Editing an antibody against a Cep192-like domain

The site on this Cep192-like domain-containing protein from Clytia hemisphaerica poses a chemical problem. Its strands and loops mix small polar side chains and glycines with a few hydrophobic and acidic residues, so an antibody must fit against an uneven surface while replacing the hydrogen bonds it takes from water. All structures and outcomes here are computed, with each edit's effect inferred from a predicted interface rather than measured.

Target: MVTSDRLGNIFLKDDVVEFPATKVGKTKEMKFRLCNDGTEVTRIRLSGFHSPFSVVEKHTKLFLKPKSYIRVPVTFTLTVANSSFTGLIIVSLDNQQQNGGNICVQLNGTSSF

Starting antibody variable domains: VH: QVQLQESGAELVRPGASVKLSCKASGYSLFRGWMNWVKQRPGQGLEWIGNITASTGIANYNQKFKDKATLTVDKSSNTAYIQLSSPTSEDSAVYYCTRLLNVREYWGQGTTLTVSA VL: DIQLTQSPALMSASPGEKVTMTCSASSSIYGMYWYQQKPRSSPKPWIYLTNNLYSGVPARFSGSGSGTSYSLTISSMEAEDAATYYCQQLFHEPPTFGGGTKLELK

Predicted complex (target, then binder):
């Protein structure tokens, strides 16, 4: 079993988001859990995602309270039949240097037929 | 430690179907796609297709849809590529890989030689 | 299919030199992936989404670009950097690779 990487006290309960098989032109929503098991509020930034995957703007910069988690919605809108898409979301500390550590969520989407 | 272990080198005659394997350890195939990539000198790297273990759905590069068949065996955590009617054009190194992920892993490659 | 054109196909650099190689896409994409390959080895993931280094990649490597034009830079060449580098896109099916840039130690 591969375990999720950590960014200090920040970690992912769900480091892969598998969208259910999706018809062309339809949108599906899935969520991943982003956790803080530390003692301080932590500022988080989400980046690196692109079409056909999307995150609502208000969820791209987050304050994550100590000993808590947040479920982050991600949408997938399929535009081409008989295709598969892989994407990712980069999770970083908003106050971290650019070469600092990141953790990532893998996103997988495919057509139903 | 995550590893993708591919089957050993194969020498086959033209027309003799061949099946190559990729066993994942330290990692479950159910958490995504397994991709296959072909590498020939002068042809570079070519994506053959992928397969989602949870659904059994494979997506193929159109170039390979009549050549390659991708399958998975969930119980053995192993992905397979079968090549139909091999010719000398199929002589290459075949890689299995997670492709395009921060936790991207590549197998060591399987050399297939199709004798003239 | 998105064609990726790498330039130059072959280059050499002395230790300490700055190295820059390019990858051009036939149409606009959202980023670029880079691989390092040495003889008798599988491609190693090197850079993801244009400018993010995979774990274990030396800090002397960097990536940049947008749209159709992308580059990989080594700030100071070291002997171990001699290899073939491939660019790749995954945003349009099928995923495609560049033809490679072979970097040799001068």
């Amino acid at each position: 079993m591969v375990t999720s990487d950590r960014l200090g006290n920040i970690f992912l309960k769900d480091d892969v988001v598998e969208f259910p098989a999706t018809k062309v032109g339809k949108t599906k929503e899935m969520k991943f859990r982003l956790c803080n098991d530390g003692t301080e509020v932590t500022r988080i930034r989400l980046s690196g995602f692109h079409s056909p995957f999307s995150v609502v703007e208000k969820h791209t910069k987050l304050f994550l309270k100590p000993k808590s988690y947040i479920r982050v919605p991600v949408t997938f809108t399929l535009t081409v039949a008989n295709s598969s898409f892989t994407g990712l979301i980069i999770v970083s500390l908003d106050n971290q240097q650019q070469n600092g550590g990141n953790i990532c969520v893998q996103l997988n989407g495919t057509s139903s037929f | 430690q995550v590893q993708l272990q591919e089957s050993g080198a194969e020498l086959v005659r033209p027309g003799a179907s061949v099946k190559l394997s990729c066993k994942a350890s330290g990692y479950s195939l159910f958490r995504g796609w397994m991709n296959w990539v072909k590498q020939r000198p002068g042809q570079g790297l070519e994506w053959i297709g992928n397969i989602t273990a949870s659904t059994g759905i494979a997506n193929y590069n159109q170039k390979f849809k009549d050549k390659a068949t991708l399958t998975v065996d969930k119980s053995s955590n192993t992905a397979y590529i079968q090549l139909s009617s091999p010719t000398s054009e199929d002589s290459a190194v075949y890689y299995c890989t997670r492709l395009l992920n921060v936790r991207e892993y590549w197998g060591q490659g399987t050399t297939l030689t199709v004798s003239a | 299919d998105i064609q990726l054109t790498q330039s130059p196909a072959l280059m050499s650099a002395s230790p300490g030199e700055k190295v820059t190689m390019t990858c051009s896409a036939s149409s606009s994409i959202y980023g670029m992936y880079w691989y390092q390959q040495k003889p008798r080895s599988s491609p190693k993931p090197w850079i993801y989404l244009t400018n993010n280094l995979y774990s274990g990649v030396p800090a002397r490597f960097s990536g940049s670009g947008s749209g159709t034009s992308y580059s990989l830079t080594i700030s100071s060449m070291e002997a171990e950097d001699a290899a073939t580098y491939y660019c790749q896109q995954l945003f349009h099916e099928p995923p495609t690779f560049g033809g490679g840039t072979k970097l040799e130690l001068k």

Numbering is sequential along each chain. Antibody residues are labelled heavy or light. Each candidate is built on and compared with the baseline, the best design so far.

1. Heavy W33F with light E93N is predicted to bind much better. In CDR-H1, the smaller ring keeps target S84, N108 and T110, trading F85 for G109. In CDR-L3, glutamate touched target S83 and hydrogen-bonded to S84; asparagine bonds to the S84 backbone. Elsewhere, heavy N59 and R31 gain bonds to the target backbone, and R31 loses its salt bridge to target D15. Compact, neutral side chains may suit this patch, though the credit cannot be divided. Both edits enter the baseline.

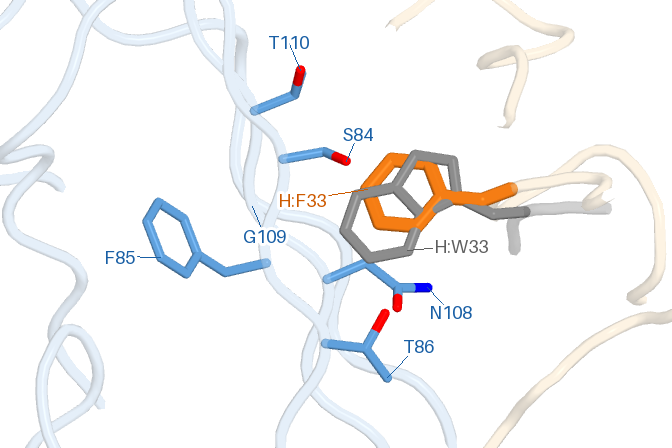
Heavy W33F near target S84, F85, N108 and T110, with the old side chain gray, the new one orange and target residues blue. These views use one predicted model apiece and draw its polar contacts as dashes; the text follows the consensus of the predictions, so the two can differ.

2. Heavy N101R with light Y48H is predicted to bind worse. In CDR-H3, arginine forms a salt bridge with target D15 where asparagine had no stable contact. But the framework tyrosine lay against target I90 and C104, the smaller, more polar histidine holds neither, and the antibody shifts. The lost hydrophobic contact may outweigh the new charge pair. Neither edit is kept.

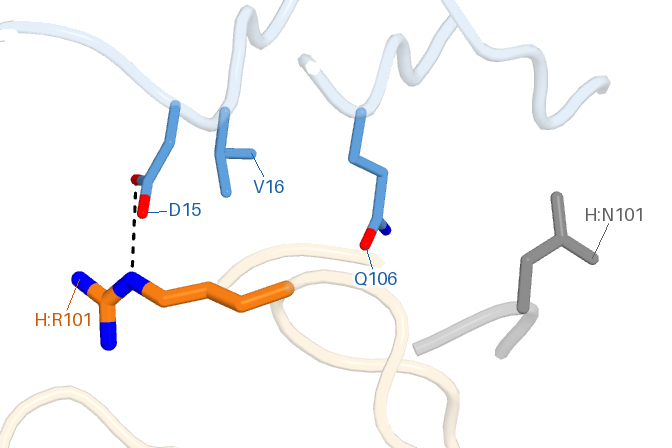
Heavy N101R near target D15, V16 and Q106, with the old antibody laid onto the new pose.

3. Heavy S28V leaves predicted binding about the same. The CDR-H1 serine touched target V2, whereas valine finds no lasting partner. That contact appears to matter little, and the baseline stands.

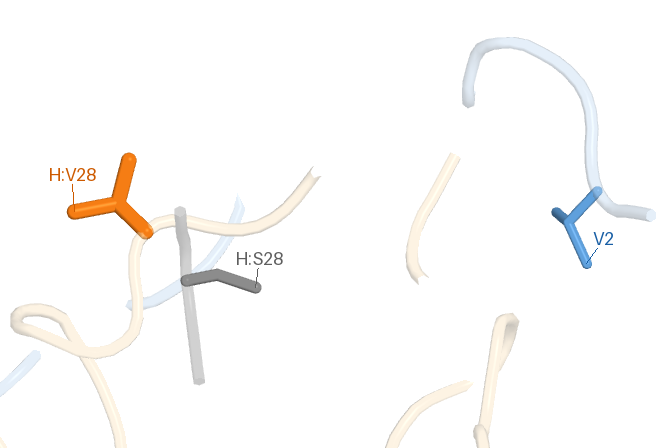
Heavy S28V beside target V2.

4. Heavy S28L/R103F comes out far behind in the prediction. Leucine loses target V2, as valine did without penalty. Suspicion therefore falls on CDR-H3, where phenylalanine rests against target M1 and T3 but cannot replace arginine's salt bridge to D5. Heavy R31 also loses its bond to the target V16 backbone. The pair is discarded.

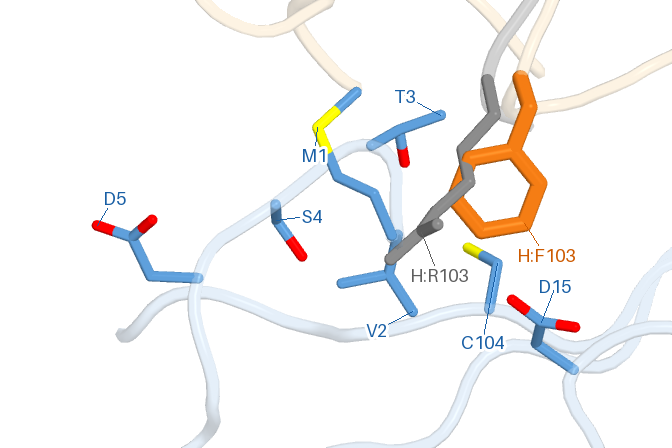
Heavy R103F near target M1, T3, D5 and D15.

5. Heavy G32R with light N93H is predicted to weaken binding. The CDR-H1 glycine bonded to target E18 through its backbone; arginine instead pairs with D15. Histidine keeps asparagine's bond to the target S84 backbone, adds one to T86 and touches F85. However, the antibody moves, and heavy F33 loses target S84 and T110. The added bulk may displace more useful contacts than it creates. The baseline is unchanged.

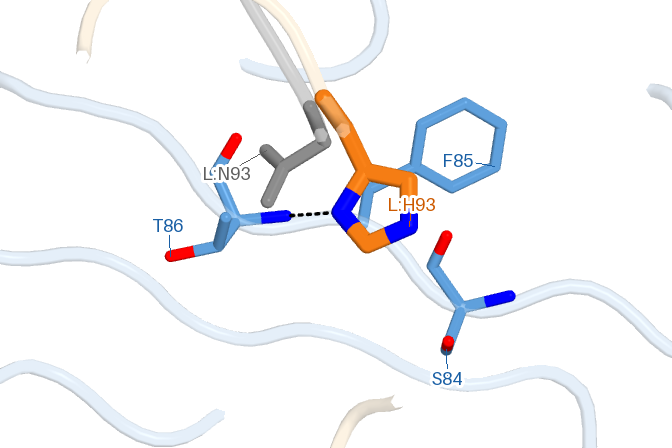
Light N93H beside target S84, F85 and T86, with the old antibody laid onto the new pose.

6. Heavy R31T with light Y30I is predicted to strengthen binding. In CDR-H1, threonine stays against target E18 but gives up the bond to the V16 backbone. In CDR-L1, isoleucine keeps tyrosine's contact with target H50 and adds G48. As the pose shifts, heavy F33 reaches target F85, heavy I57 reaches S112, and the heavy L99 backbone bonds to Q106. Smaller side chains may let the surfaces settle together. Both edits are carried forward.

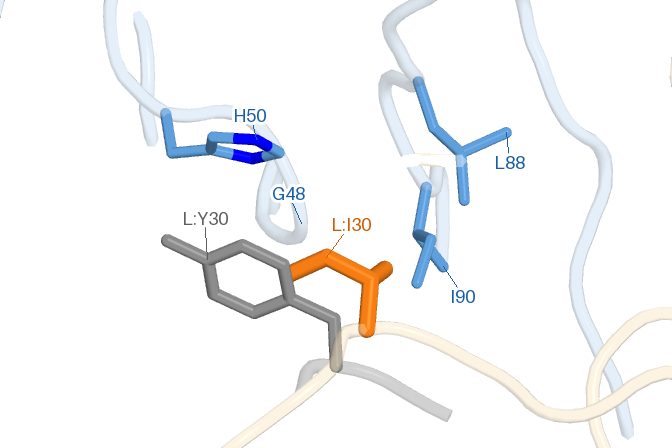
Light Y30I near target G48, H50, L88 and I90, with the old antibody laid onto the new pose.

7. Heavy L99A/V102P is predicted to bind much worse, and yields no reliable pose. Both original CDR-H3 residues lay against target Q106 and bonded to it through their backbones, while the valine also covered C104. Alanine removes hydrophobic surface, and proline constrains the loop and lacks a backbone NH. Either could undo this grip, and both are dropped.

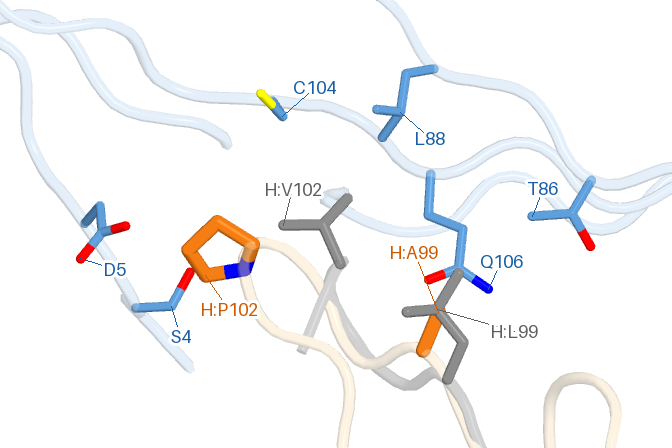
Heavy L99A/V102P near target T86, L88, C104 and Q106.

8. Heavy L99I with light F91L falls far behind in the prediction. The complex is too uncertain to assign new contacts. In the baseline, heavy L99 meets target Q106, while light F91 in CDR-L3 covers T86, G87 and L88 and bonds to H50 through its backbone. Both replacements remain hydrophobic, which points to shape, but this candidate cannot show at which position. Neither is adopted.

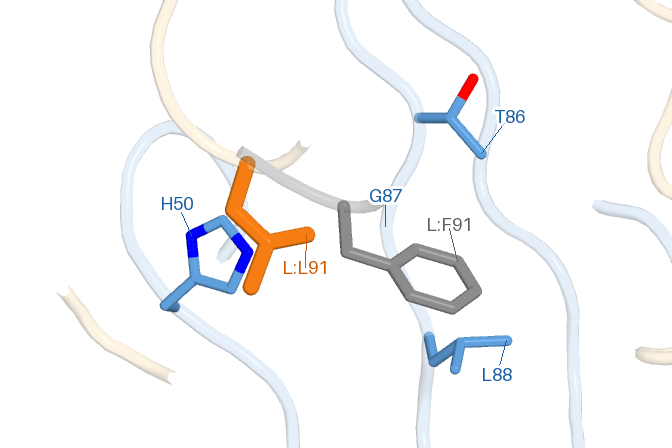
Light F91L near target H50, T86, G87 and L88.

9. Heavy F33H with light F91Y is predicted to weaken binding sharply. Histidine only grazes the target S84, F85 and N108 patch that phenylalanine covered. Tyrosine touches target H50 but loses the backbone bond to it, along with T86 through L88. The antibody shifts, and heavy L99 releases target Q106. Both edits make a nonpolar ring more polar, which may be costly to bury. The baseline stays.

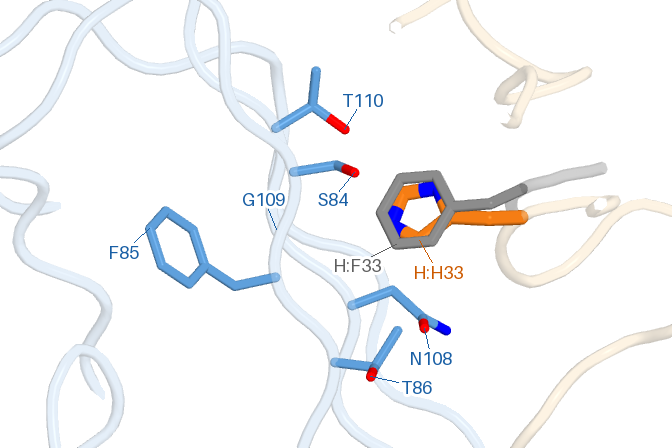
Heavy F33H near target S84, F85, T86, N108 and T110.

10. Heavy L99S alone is predicted to bind much worse. Serine preserves the backbone bond to target Q106 but loses leucine's packing against it. The pose changes, costing heavy V102 its bond to Q106 and heavy F33 its contact with target F85, despite some new contacts elsewhere. Leucine's side chain probably helps seat the whole loop, so it is retained.

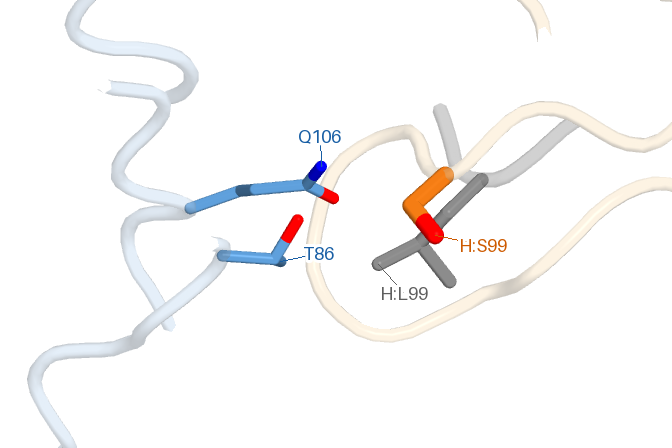
Heavy L99S beside target T86 and Q106.

11. Heavy V102L comes out ahead in the prediction. Like valine, leucine lies against target C104 and Q106 and bonds to Q106 through its backbone, so the local contacts do not explain the gain. Further away, light I30 now reaches target L88 and light N52 bonds to the T3 backbone. The longer side chain may subtly improve the overall fit. It joins the baseline.

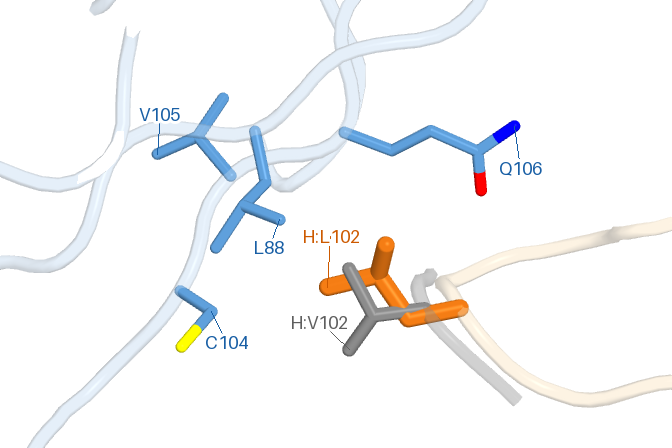
Heavy V102L near target L88, C104, V105 and Q106.

12. Heavy N101R with light F91L makes little difference to predicted binding. Arginine keeps asparagine's backbone bond to target Q106 and adds a salt bridge to D15. Light L91 holds target H50, T86 and G87 but loses L88, which heavy L102 now touches. This tolerance suggests that heavy L99I hurt candidate 8, although the baseline has changed since then. Neither edit is kept.

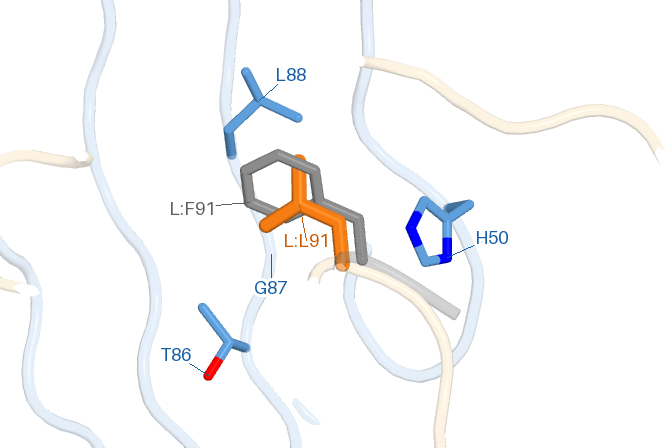
Light F91L beside target H50, T86, G87 and L88.

13. Light F91T/H92L is predicted to bind far worse, with no dependable placement on the target. The original CDR-L3 pair covered target T86 through L88 and both met H50. Threonine may be too short and polar to cover that strand, but losing the neighbouring histidine ring could also matter. Both edits are dropped.

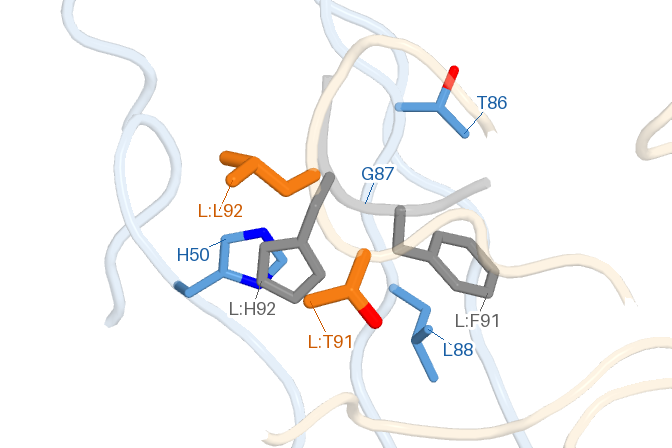
Light F91T/H92L near target H50 and T86 through L88, with the candidate laid onto the earlier pose.

14. Light F91L/H92Y comes out level in the prediction. Leucine retains phenylalanine's contacts with target T86 through L88 and the backbone bond to H50, while tyrosine takes histidine's place against H50. Light position 91 thus appears to need hydrophobic bulk more than aromaticity. With no gain, the baseline stands.

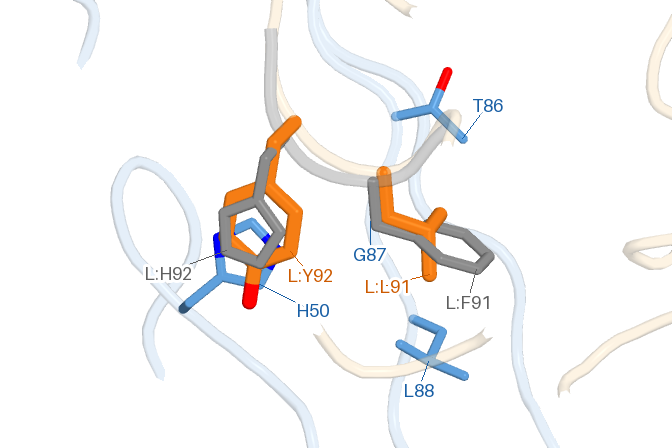
Light F91L/H92Y near target H50, T86, G87 and L88.

15. Heavy F33Y with light L49N is predicted to weaken binding greatly, leaving no credible pose. Heavy F33 sat against target S84, F85, N108 and T110, whereas light L49 in CDR-L2 only brushed M1, T3 and C104. A poorly accommodated tyrosine hydroxyl is therefore the likelier cause, though it is not tested alone. The pair is set aside.

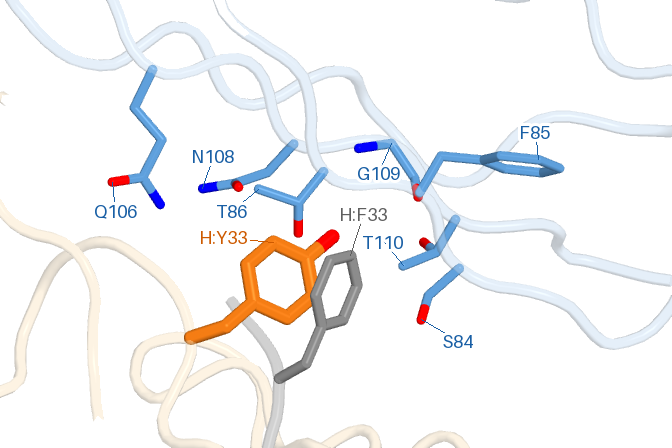
Heavy F33Y near target S84, F85, N108 and T110.

16. Heavy T52S/N101R leaves predicted binding essentially unchanged. In CDR-H2, threonine touched and hydrogen-bonded to target T110, which serine scarcely reaches, and heavy I57 loses target F113. Arginine keeps the backbone bond to target Q106 and touches D15 without a salt bridge. These changes may be minor or may cancel, and neither edit is adopted.

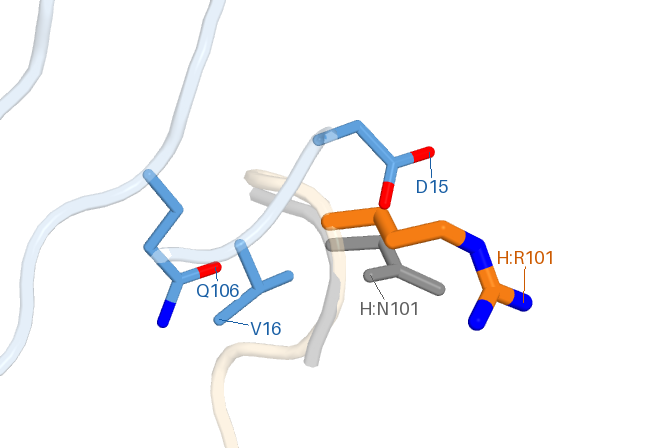
Heavy N101R near target D15, V16 and Q106.

17. Heavy N50D/L99D comes out far behind in the prediction, with no trustworthy pose. The CDR-H2 asparagine hydrogen-bonded to target S84, and the leucine held Q106. Both edits put negative charge against neutral partners, where shedding water is probably costly. Losing leucine's packing may suffice, as heavy L99S suggests. Both are discarded.

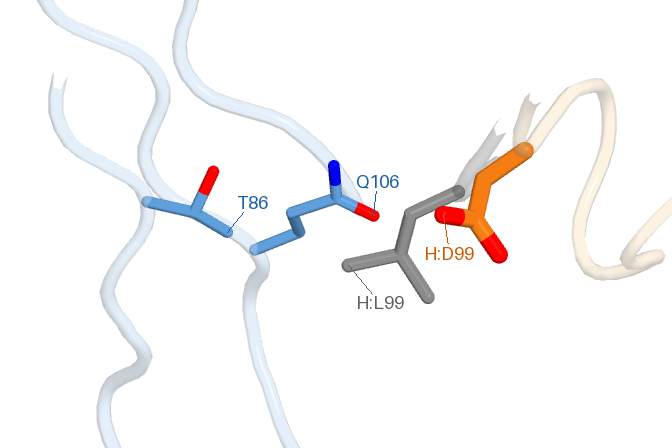
Heavy L99D near target T86 and Q106, with the candidate laid onto the earlier pose.

The best design overall is candidate 11, carrying heavy R31T/W33F/V102L and light Y30I/E93N. Its modelled interface is confident, and it is predicted to bind much better than the starting antibody.

Final sequences: VH: QVQLQESGAELVRPGASVKLSCKASGYSLFTGFMNWVKQRPGQGLEWIGNITASTGIANYNQKFKDKATLTVDKSSNTAYIQLSSPTSEDSAVYYCTRLLNLREYWGQGTTLTVSA VL: DIQLTQSPALMSASPGEKVTMTCSASSSIIGMYWYQQKPRSSPKPWIYLTNNLYSGVPARFSGSGSGTSYSLTISSMEAEDAATYYCQQLFHNPPTFGGGTKLELK

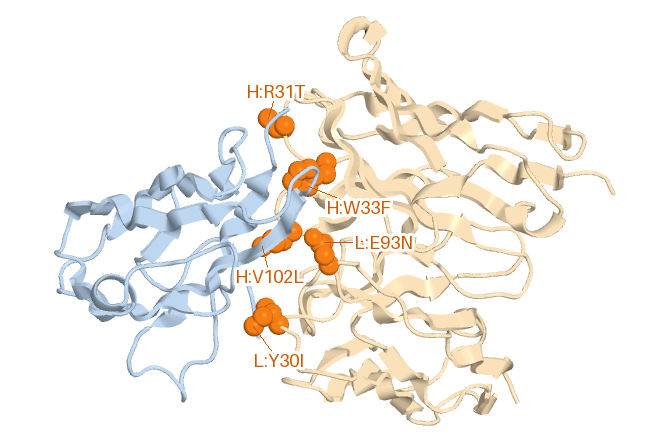
The final complex, with the target pale blue, the antibody pale orange and side chains that differ from the start as orange spheres.

The predictions favor well-fitted nonpolar side chains supported by backbone hydrogen bonds. The clearest evidence, from single edits, is for leucine at heavy 99 against target Q106 and at heavy 102 against C104 and Q106. Paired edits point to phenylalanine at heavy 33 over target S84, F85, N108 and T110, and to phenylalanine or leucine at light 91 over T86 through L88. Isoleucine at light 30, threonine at heavy 31 and asparagine at light 93 belong to the favored combinations, and either histidine or tyrosine fits at light 92 against target H50.

The predictions argue against shrinking, reshaping or charging heavy 99, and against adding polarity at heavy 33 or light 91. More tentatively, they favor keeping light Y48 and heavy R103 and avoiding proline at heavy 102. No candidate that adds an arginine near target D15 comes out ahead, so a new salt bridge there appears less valuable than a close fit along the strands.